# Mutating a minibinder against beta-transducin repeat containing protein-3

The target is beta-transducin repeat containing protein-3, and the sequence used here may represent a single domain. The binder is a 79-residue miniprotein. All structures and binding effects below are computed, and none has been tested by experiment.

Target sequence: MLRSSIGYDILGDEVWNTSTCEFVRTLNGHRRGIACLQYRDRLVVSGSSDNTIRLWDIECGACLRILEGHEELVRCIRFDNKRIVSGAYDGKIKVWDLQAALDPRAPAGTLCLRTLMEHTGRVFRSSLTNFK

Starting binder: MSKEEIKRGIEILEKALEKIEESDVFPLPSKKGGVFVLVFAKGEEPEDFGELIPYEPEYEDLPKEEIAKKLIKALKEQL

Co-folded model of the target and the binder:
Amino acid sequence: MLRSSIGYDILGDEVWNTSTCEFVRTLNGHRRGIACLQYRDRLVVSGSSDNTIRLWDIECGACLRILEGHEELVRCIRFDNKRIVSGAYDGKIKVWDLQAALDPRAPAGTLCLRTLMEHTGRVFRSSLTNFK
Amino acid sequence: MSKEEIKRGIEILEKALEKIEESDVFPLPSKKGGVFVLVFAKGEEPEDFGELIPYEPEYEDLPKEEIAKKLIKALKEQL
């Protein structure tokens, strides 16, 4: 049995215990629905149609930080040990300093390191190899 | 010139692989269903390329070195 985080699963904004199949809590704070999230260890990073990103401690449900700056729905999000990368429907990609975001002393204005525009590229698909 | 774009993507990813511990690779689903890739090669300023190949959901579970290798392989198949 291989899982990235034994004991929890997230459905929408709800945290569930996977061992007992019981509801644990709701991640309260986003003013509209959560559109994307990534969860690893104790950290949840969510993006919402309220244009914000929130960092959460899944064990206690606390919102650790709110990242503001996107002007449209946050549609995708990914993080590693150093950075959060988020994409919004206006095509903007933002890079955030994860370690600073987790430090409550860090000023909100220092958290976004880069704003990029998603290129309008071509979706390249092999019609011979993969339609799934 | 898509062939030049493919070669640039490969070059960026190979640069990241030279010192993978100092590099980061972020594949994101693009708005049009392909992949947008953001690369921090050797701790340098980010470089990006996008939508040359389909996004693969399995990237979410792979270490960065494997992600880079899979992207290079997919890009080379387009040459």
């Amino acid at each position: 049995m291989l899982r990235s985080s034994i004991g929890y699963d997230i459905l929408g904004d709800e945290v569930w215990n996977t061992s007992t199949c019981e509801f644990v809590r709701t991640l309260n704070g986003h003013r509209r629905g959560i559109a994307c999230l990534q969860y690893r260890d104790r950290l949840v990073v969510s993006g919402s149609s309220d244009n914000t990103i929130r960092l959460w401690d899944i064990e206690c449900g606390a919102c650790l930080r709110i990242l503001e700056g996107h002007e449209e729905l946050v549609r995708c999000i990914r993080f590693d040990n150093k950075r959060i990368v988020s994409g919004a429907y206006d095509g903007k990609i933002k890079v955030w300093d994860l370690q600073a975001a987790l430090d409550p002393r860090a000023p909100a204005g220092t958290l976004c390191l880069r704003t990029l525009m998603e290129h309008t590229g071509r979706v390249f698909r092999s019609s011979l190899t993969n339609f799934k | 010139m898509s062939k030049e774009e493919i070669k640039r993507g490969i070059e960026i990813l190979e640069k990241a692989l030279e010192k993978i511990e100092e590099s980061d690779v972020f594949p994101l689903p693009s708005k049009k269903g392909g992949v947008f890739v953001l690369v921090f090669a050797k701790g340098e300023e980010p470089e990006d390329f996008g939508e040359l190949i389909p996004y693969e959901p399995e990237y979410e579970d792979l270490p960065k070195e494997e992600i880079a290798k899979k992207l290079i392989k997919a890009l080379k198949e387009q040459l």

The starting design meets the target mainly through three strands. On strand 1, binder D24 forms salt bridges with target K82 and R83, while binder F26, P27, L28 and P29 cover a surface that includes target C76, R78 and V85. In the following loop, binder K31 hydrogen-bonds to the backbone of target Y89. Strand 2 lays binder F36, L38 and F40 across target I93, V85, L116 and V95. On strand 3, binder E45 pairs with target R114 and binder D48 hydrogen-bonds to target H119.

Each round mutates the best design so far, called the incumbent, and is compared with it.

## Round 1: K31Q and F40R

Together, K31Q and F40R are expected to reduce affinity sharply. In the incumbent, the loop lysine lies against target R75 and E118, and the strand 2 phenylalanine covers target R83 and V95. The variant cannot be placed reliably, so its contacts are unknown. Plausibly, glutamine forfeits a useful charge near target E118, while arginine is repelled by target R83. The starting design stays.

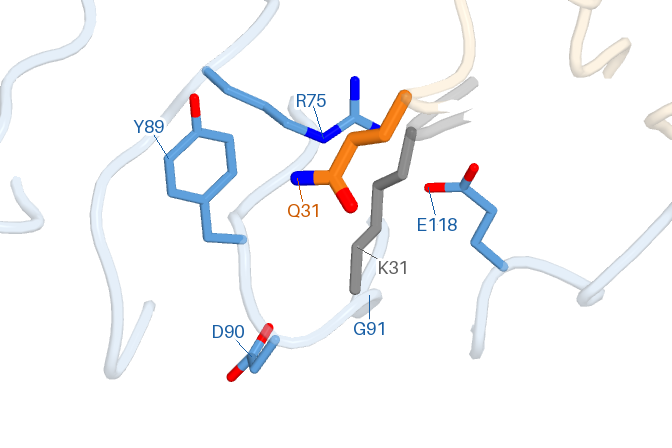
Binder K31Q overlaid on the earlier pose, with the old side chain gray, the new one orange, and target R75, Y89 and E118 among the residues in blue. These views use one predicted model apiece and draw its polar contacts as dashes; a bond that most other predictions lack is treated as absent in the text.

## Round 2: F26Y, P46F and E60Q

The combination of F26Y, P46F and E60Q is expected to help. Binder Y26 keeps the ring's packing against target R78, D80, R83 and V85 and adds hydrogen bonds to D80 and R83. Tyrosine suits such a site, offering a flat face to the nonpolar atoms and a hydroxyl to the charged groups.

Binder position 46 trades packing on target R114 for a glancing contact with V123, and binder Q60, on helix 2, only brushes target Q38 and R78. The pose shifts, bringing binder L28 onto target I77 and binder D48 against target H119. The tyrosine is the likeliest contributor, but its effect is not isolated. All three mutations carry forward.

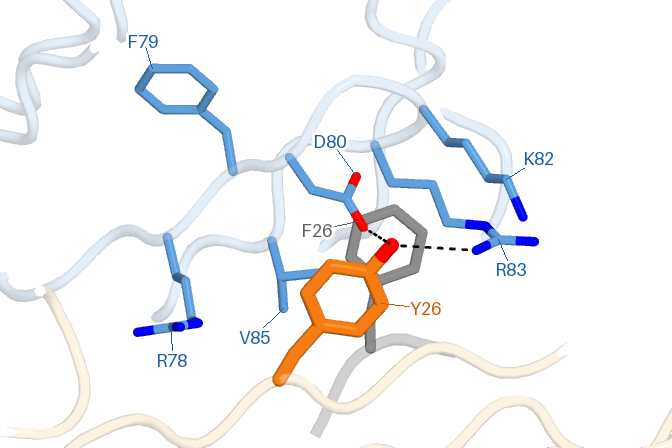
Binder F26Y among target R78, D80, R83 and V85.

## Round 3: S30D and F46E

S30D with F46E is expected to hurt badly. Both original residues make only light contact, binder S30 with target R75 and E118 and binder F46 with target V123. No dependable pose emerges for the variant. An aspartate near target E118 may be repelled, and glutamate removes a nonpolar surface from strand 3. Neither is kept.

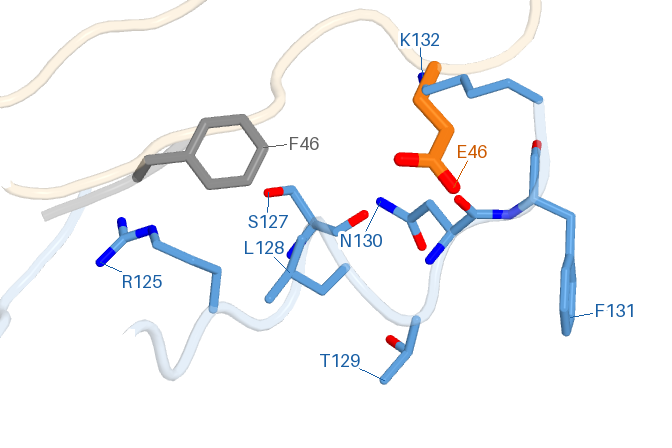
Binder F46E overlaid on the earlier pose, with target R125, S127, L128 and F131.

## Round 4: Y26I and E51I

A large loss of affinity is expected from Y26I and E51I. Binder I26 only grazes target R78 and V85, and its side chain cannot replace the hydrogen bonds to D80 and R83. Binder loop position 51 moves from target T120 to S126 and L128. The shifted pose gains some contacts, but binder L28 leaves target I77 and binder K31 stops packing against target R75 and E118. A loosened strand 1 and loop may account for the loss. The incumbent stands.

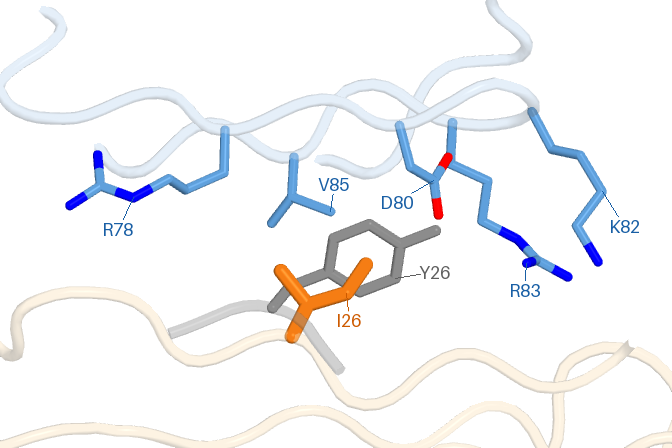
Binder Y26I beside target R78, D80, R83 and V85.

## Round 5: Y26I and D48Q

Paired with D48Q, Y26I is expected to reduce affinity. Here the isoleucine does rest against target R78 and V85, but the tyrosine's hydrogen bonds are again missing. Binder Q48 leaves target H119 for L116 and F124, making a backbone hydrogen bond with the latter, while binder D24 loses its salt bridge to target K82. Two losses sharing Y26I cast suspicion on it without proving the case. Both mutations are dropped.

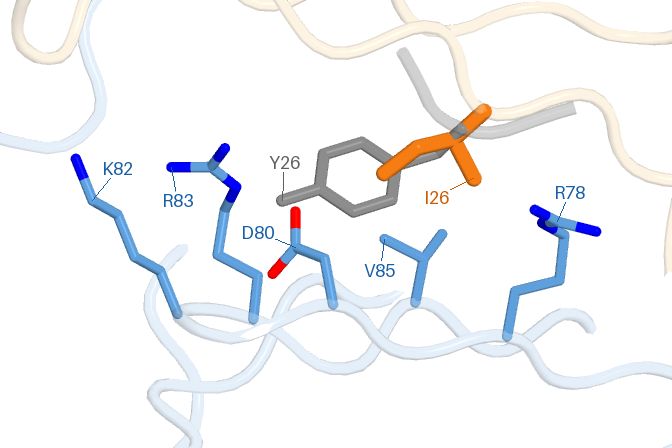
Binder Y26I with target R78, D80, K82, R83 and V85.

## Round 6: L28V, E45H and E51Y

L28V, E45H and E51Y are expected to hurt severely. In the incumbent, binder L28 sits against target C76, I77 and V85, binder E45 forms a salt bridge with target R125, and binder E51 lies on target T120. The variant's placement is uncertain. Valine may be too short to fill the leucine's space, and histidine lacks the negative charge for the salt bridge. The incumbent is unchanged.

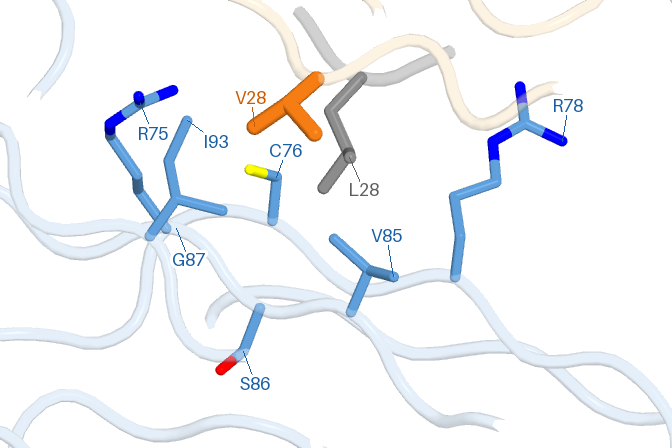
Binder L28V near target C76, R78, V85 and I93.

## Round 7: L28M and K31Y

Affinity is expected to fall steeply with L28M and K31Y. The model finds no convincing arrangement to replace the leucine's nonpolar packing or the lysine's contacts with target R75, Y89, G91 and E118. Methionine is hydrophobic but more flexible than leucine, and a rigid, neutral tyrosine may fit poorly where a slender lysine reaches the target backbone. The pair is discarded.

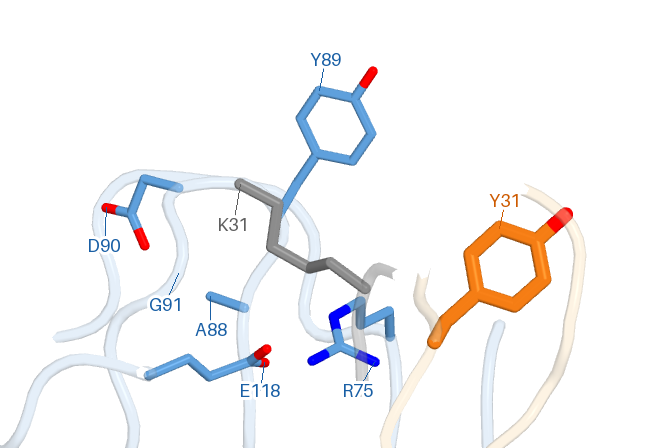
Binder K31Y overlaid on the earlier pose, among target R75, Y89, G91 and E118.

## Round 8: Y26I and Y59D

Combining Y26I with Y59D is expected to reduce affinity greatly. Before the change, binder Y26 lies against target R78, and binder Y59, on helix 2, hydrogen-bonds to the same arginine through its backbone. Aspartate could in principle keep a backbone bond, so any harm at position 59 may be indirect, but the new pose is too uncertain to tell. The incumbent holds.

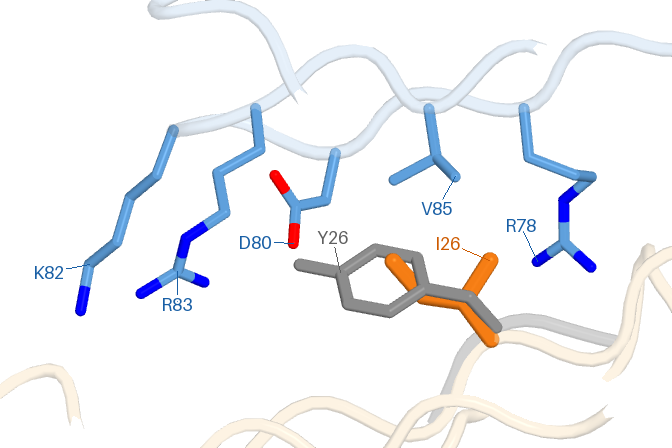
Binder Y26I and the surrounding target R78, D80, R83 and V85.

## Round 9: R8E, F46G and E51A

R8E, F46G and E51A are expected to hurt. Binder positions 8, on helix 1, and 46 lose their faint contacts with target V123, and binder position 51 gives up target T120 to skim F124. The binder shifts, gaining hydrogen bonds to target R78 and E118, but its P29 stops packing on target C76 and its K31 detaches from target Y89. Those indirect losses may outweigh the gains. Nothing carries forward.

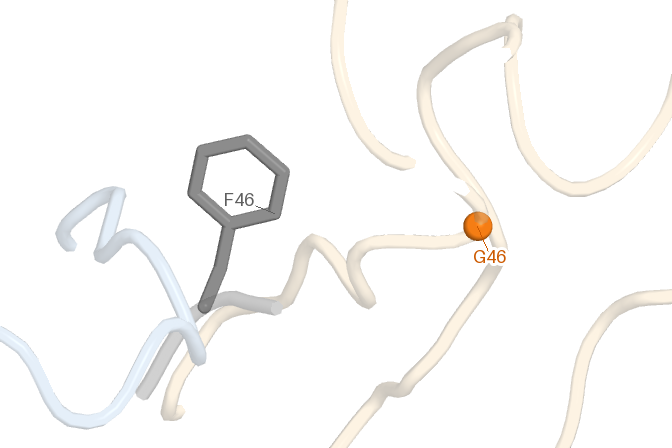
Binder F46G with the old binder overlaid on the new pose and no target residue near enough to draw.

## Round 10: Y26R, E45R and E47F

A marked drop in affinity is expected for Y26R, E45R and E47F. The incumbent's Y26 bonds to target D80 and R83, its E45 pairs with target R125, and its E47 makes only marginal contact. No trustworthy pose is available for comparison. Both new arginines replace partners of target arginines, so charge repulsion is a reasonable guess. The set is rejected.

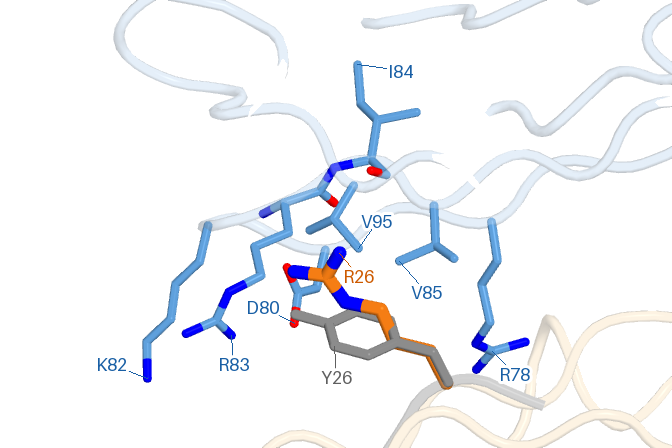
Binder Y26R overlaid on the earlier pose, near target R78, D80, K82 and R83.

## Round 11: P29F, K42R and E44G

P29F, K42R and E44G are expected to hurt considerably. Binder P29 rests on target C76 and makes a backbone hydrogen bond to R75, whereas binder K42 has no lasting contact and binder E44 just reaches target S127. The variant settles into no clear position. Replacing a compact, rigid proline with a bulky ring may distort strand 1, although glycine could also loosen strand 3. The incumbent remains.

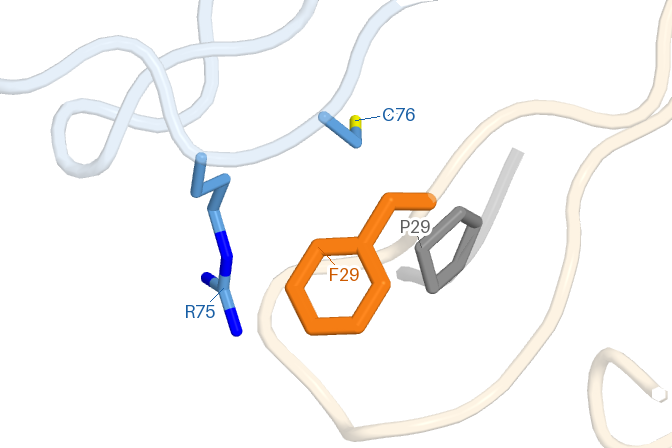
Binder P29F next to target R75 and C76.

## Round 12: E47D and E51P

E47D with E51P is expected to enhance affinity. The shorter binder D47 withdraws from slight contacts with target V123, F124 and R125. As the pose shifts, binder position 51 moves from target T120 to H119, and binder D48 stops packing on that histidine. Proline may usefully stiffen the loop, but the contacts do not explain the gain. Both mutations join the incumbent.

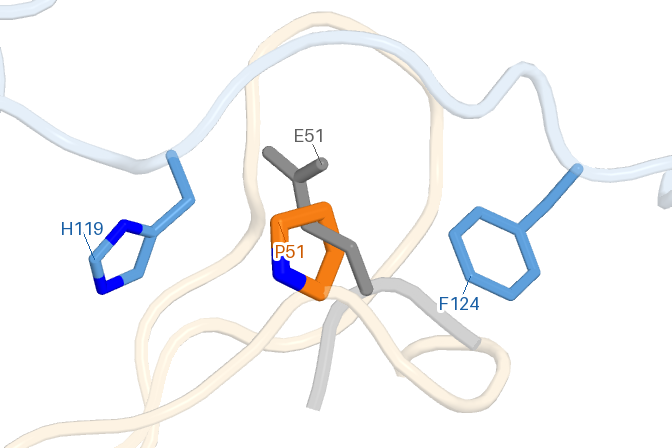
Binder E51P with the old binder overlaid on the new pose, beside target H119 and F124.

## Round 13: K32N and G50S

The loop mutations K32N and G50S are expected to help. Binder position 32 loses a weak contact with target R122, perhaps relieving repulsion between positive charges, and binder S50 brushes target H119 as the glycine does. Elsewhere, binder S30 gains a hydrogen bond to target E118, binder L28 exchanges target I93 for R78, and binder P51 no longer packs on target H119. The benefit may therefore lie in how strand 1 settles. This variant becomes the incumbent.

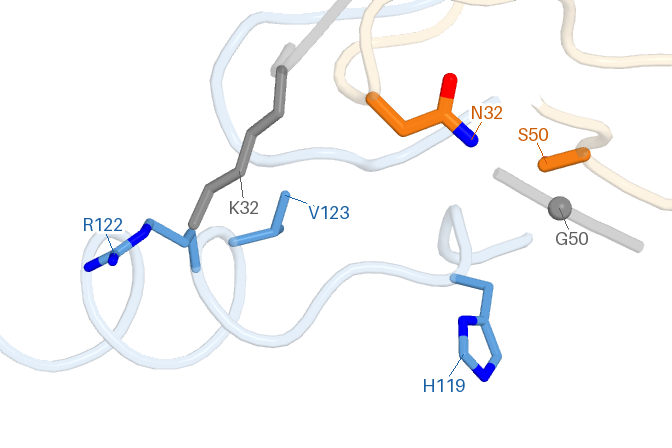
Binder K32N and G50S with target H119, R122 and V123.

## Round 14: P27G and L28Y

P27G plus L28Y is expected to reduce affinity substantially. Both original residues lie against target R78, and the leucine also covers target C76, I77 and V85. The new contacts cannot be assigned with confidence. Glycine removes packing surface and backbone restraint, while tyrosine may be too large for the leucine's site. Neither is adopted.

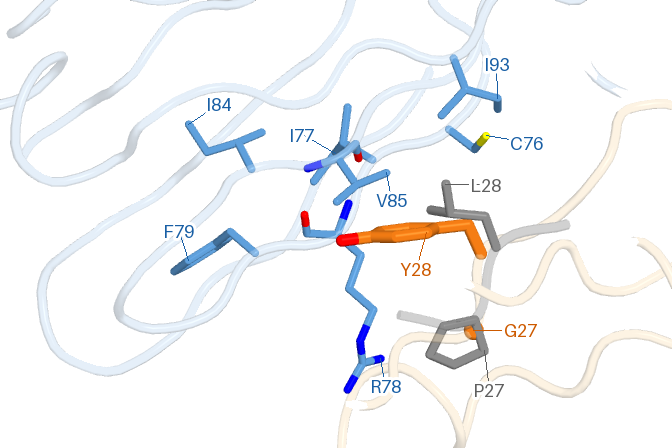
Binder L28Y and P27G overlaid on the earlier pose, with target C76, I77, R78 and V85.

## Round 15: Y26L, F40Y and E44F

Y26L, F40Y and E44F are expected to hurt greatly. In a shifted pose, binder L26 retains only target V85, binder Y40 keeps target R83 but loses V95, and binder F44 finds no stable partner. The salt bridge from binder D24 to target K82 also breaks. Like isoleucine, leucine seems a poor substitute for a ring with a hydroxyl, yet adding a hydroxyl at position 40 brings no new hydrogen bond. The incumbent is retained.

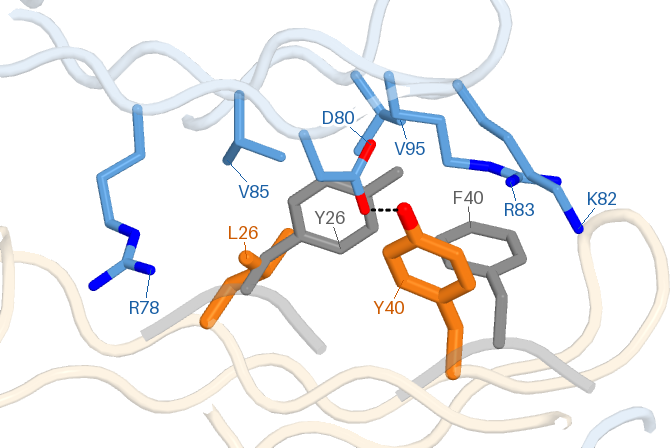
Binder Y26L and F40Y among target R78, D80, R83, V85 and V95.

## Round 16: L28H, F36M and F40D

Much lower affinity is expected with L28H, F36M and F40D. Binder H28 abandons the leucine's contacts for target I93, while binder M36 keeps target I93 and E118 and adds H119. Binder D40 forms a salt bridge with target R83 but loses V95. The pose moves, costing binder Y26 its packing on target R78 and its hydrogen bond to R83. The new charge pair apparently cannot repay the lost packing, and the variant is set aside.

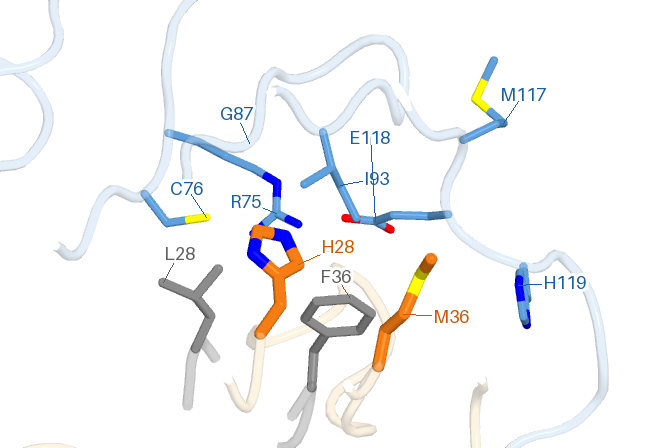
Binder L28H and F36M near target C76, I93, E118 and H119.

## Round 17: S30Q and Q60H

S30Q and Q60H are expected to reduce affinity heavily. Binder S30 hydrogen-bonds to target E118 in the incumbent, while binder Q60 only skims target L37, Q38 and R78. The variant yields no reliable pose. Glutamine may be too long for the serine's place, though an effect of the histidine cannot be excluded. The incumbent stays.

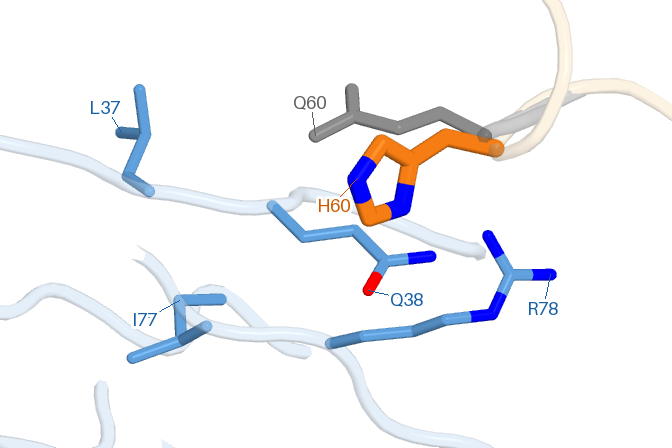
Binder Q60H overlaid on the earlier pose, beside target L37, Q38, I77 and R78.

## The resulting design

The best design overall comes from round 13 and carries F26Y, K32N, P46F, E47D, G50S, E51P and E60Q. Its interface is modeled with confidence, and it is expected to bind far better than the starting design.

Final binder: MSKEEIKRGIEILEKALEKIEESDVYPLPSKNGGVFVLVFAKGEEFDDFSPLIPYEPEYQDLPKEEIAKKLIKALKEQL

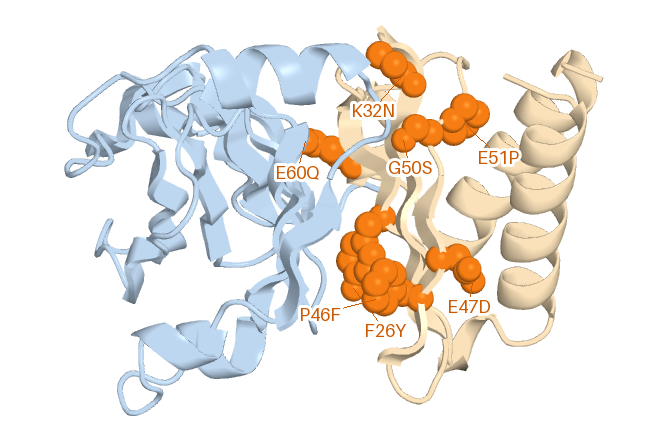
The final complex, with the target pale blue, the binder pale orange and the side chains that differ from the start as orange spheres.

## What this target wants from a binder

The predictions favor a binder whose strands cover the nonpolar patch of target C76, I77, V85, I93, V95 and L116 while bonding to its charged border. Every round changes several residues, so preferences at single positions are inferences.

On binder strand 1, the favored pattern is an acid at 24 for target K82 and R83, tyrosine at 26 to pack and hydrogen-bond at once, and leucine at 28 between two prolines. A small serine at 30 bonds to target E118, and a long, positive lysine at 31 reaches the backbone of target Y89. Strand 2 supplies bulky nonpolar side chains through binder F36, L38 and F40. In the final model, binder F46 adds packing on target R114 and L116, and the backbone of binder Y59 bonds to target R78. Binder D24 and L38 are never mutated, so their case rests on contacts alone.

The predictions disfavor aliphatic residues or arginine at binder position 26, and charged or more polar residues at 40. Every variant that alters positions 27 through 31 fares far worse, even when leucine gives way to another hydrophobic residue. There appears to be more freedom at the periphery, at binder positions 32, 47, 50 and 51, provided the central strands stay seated.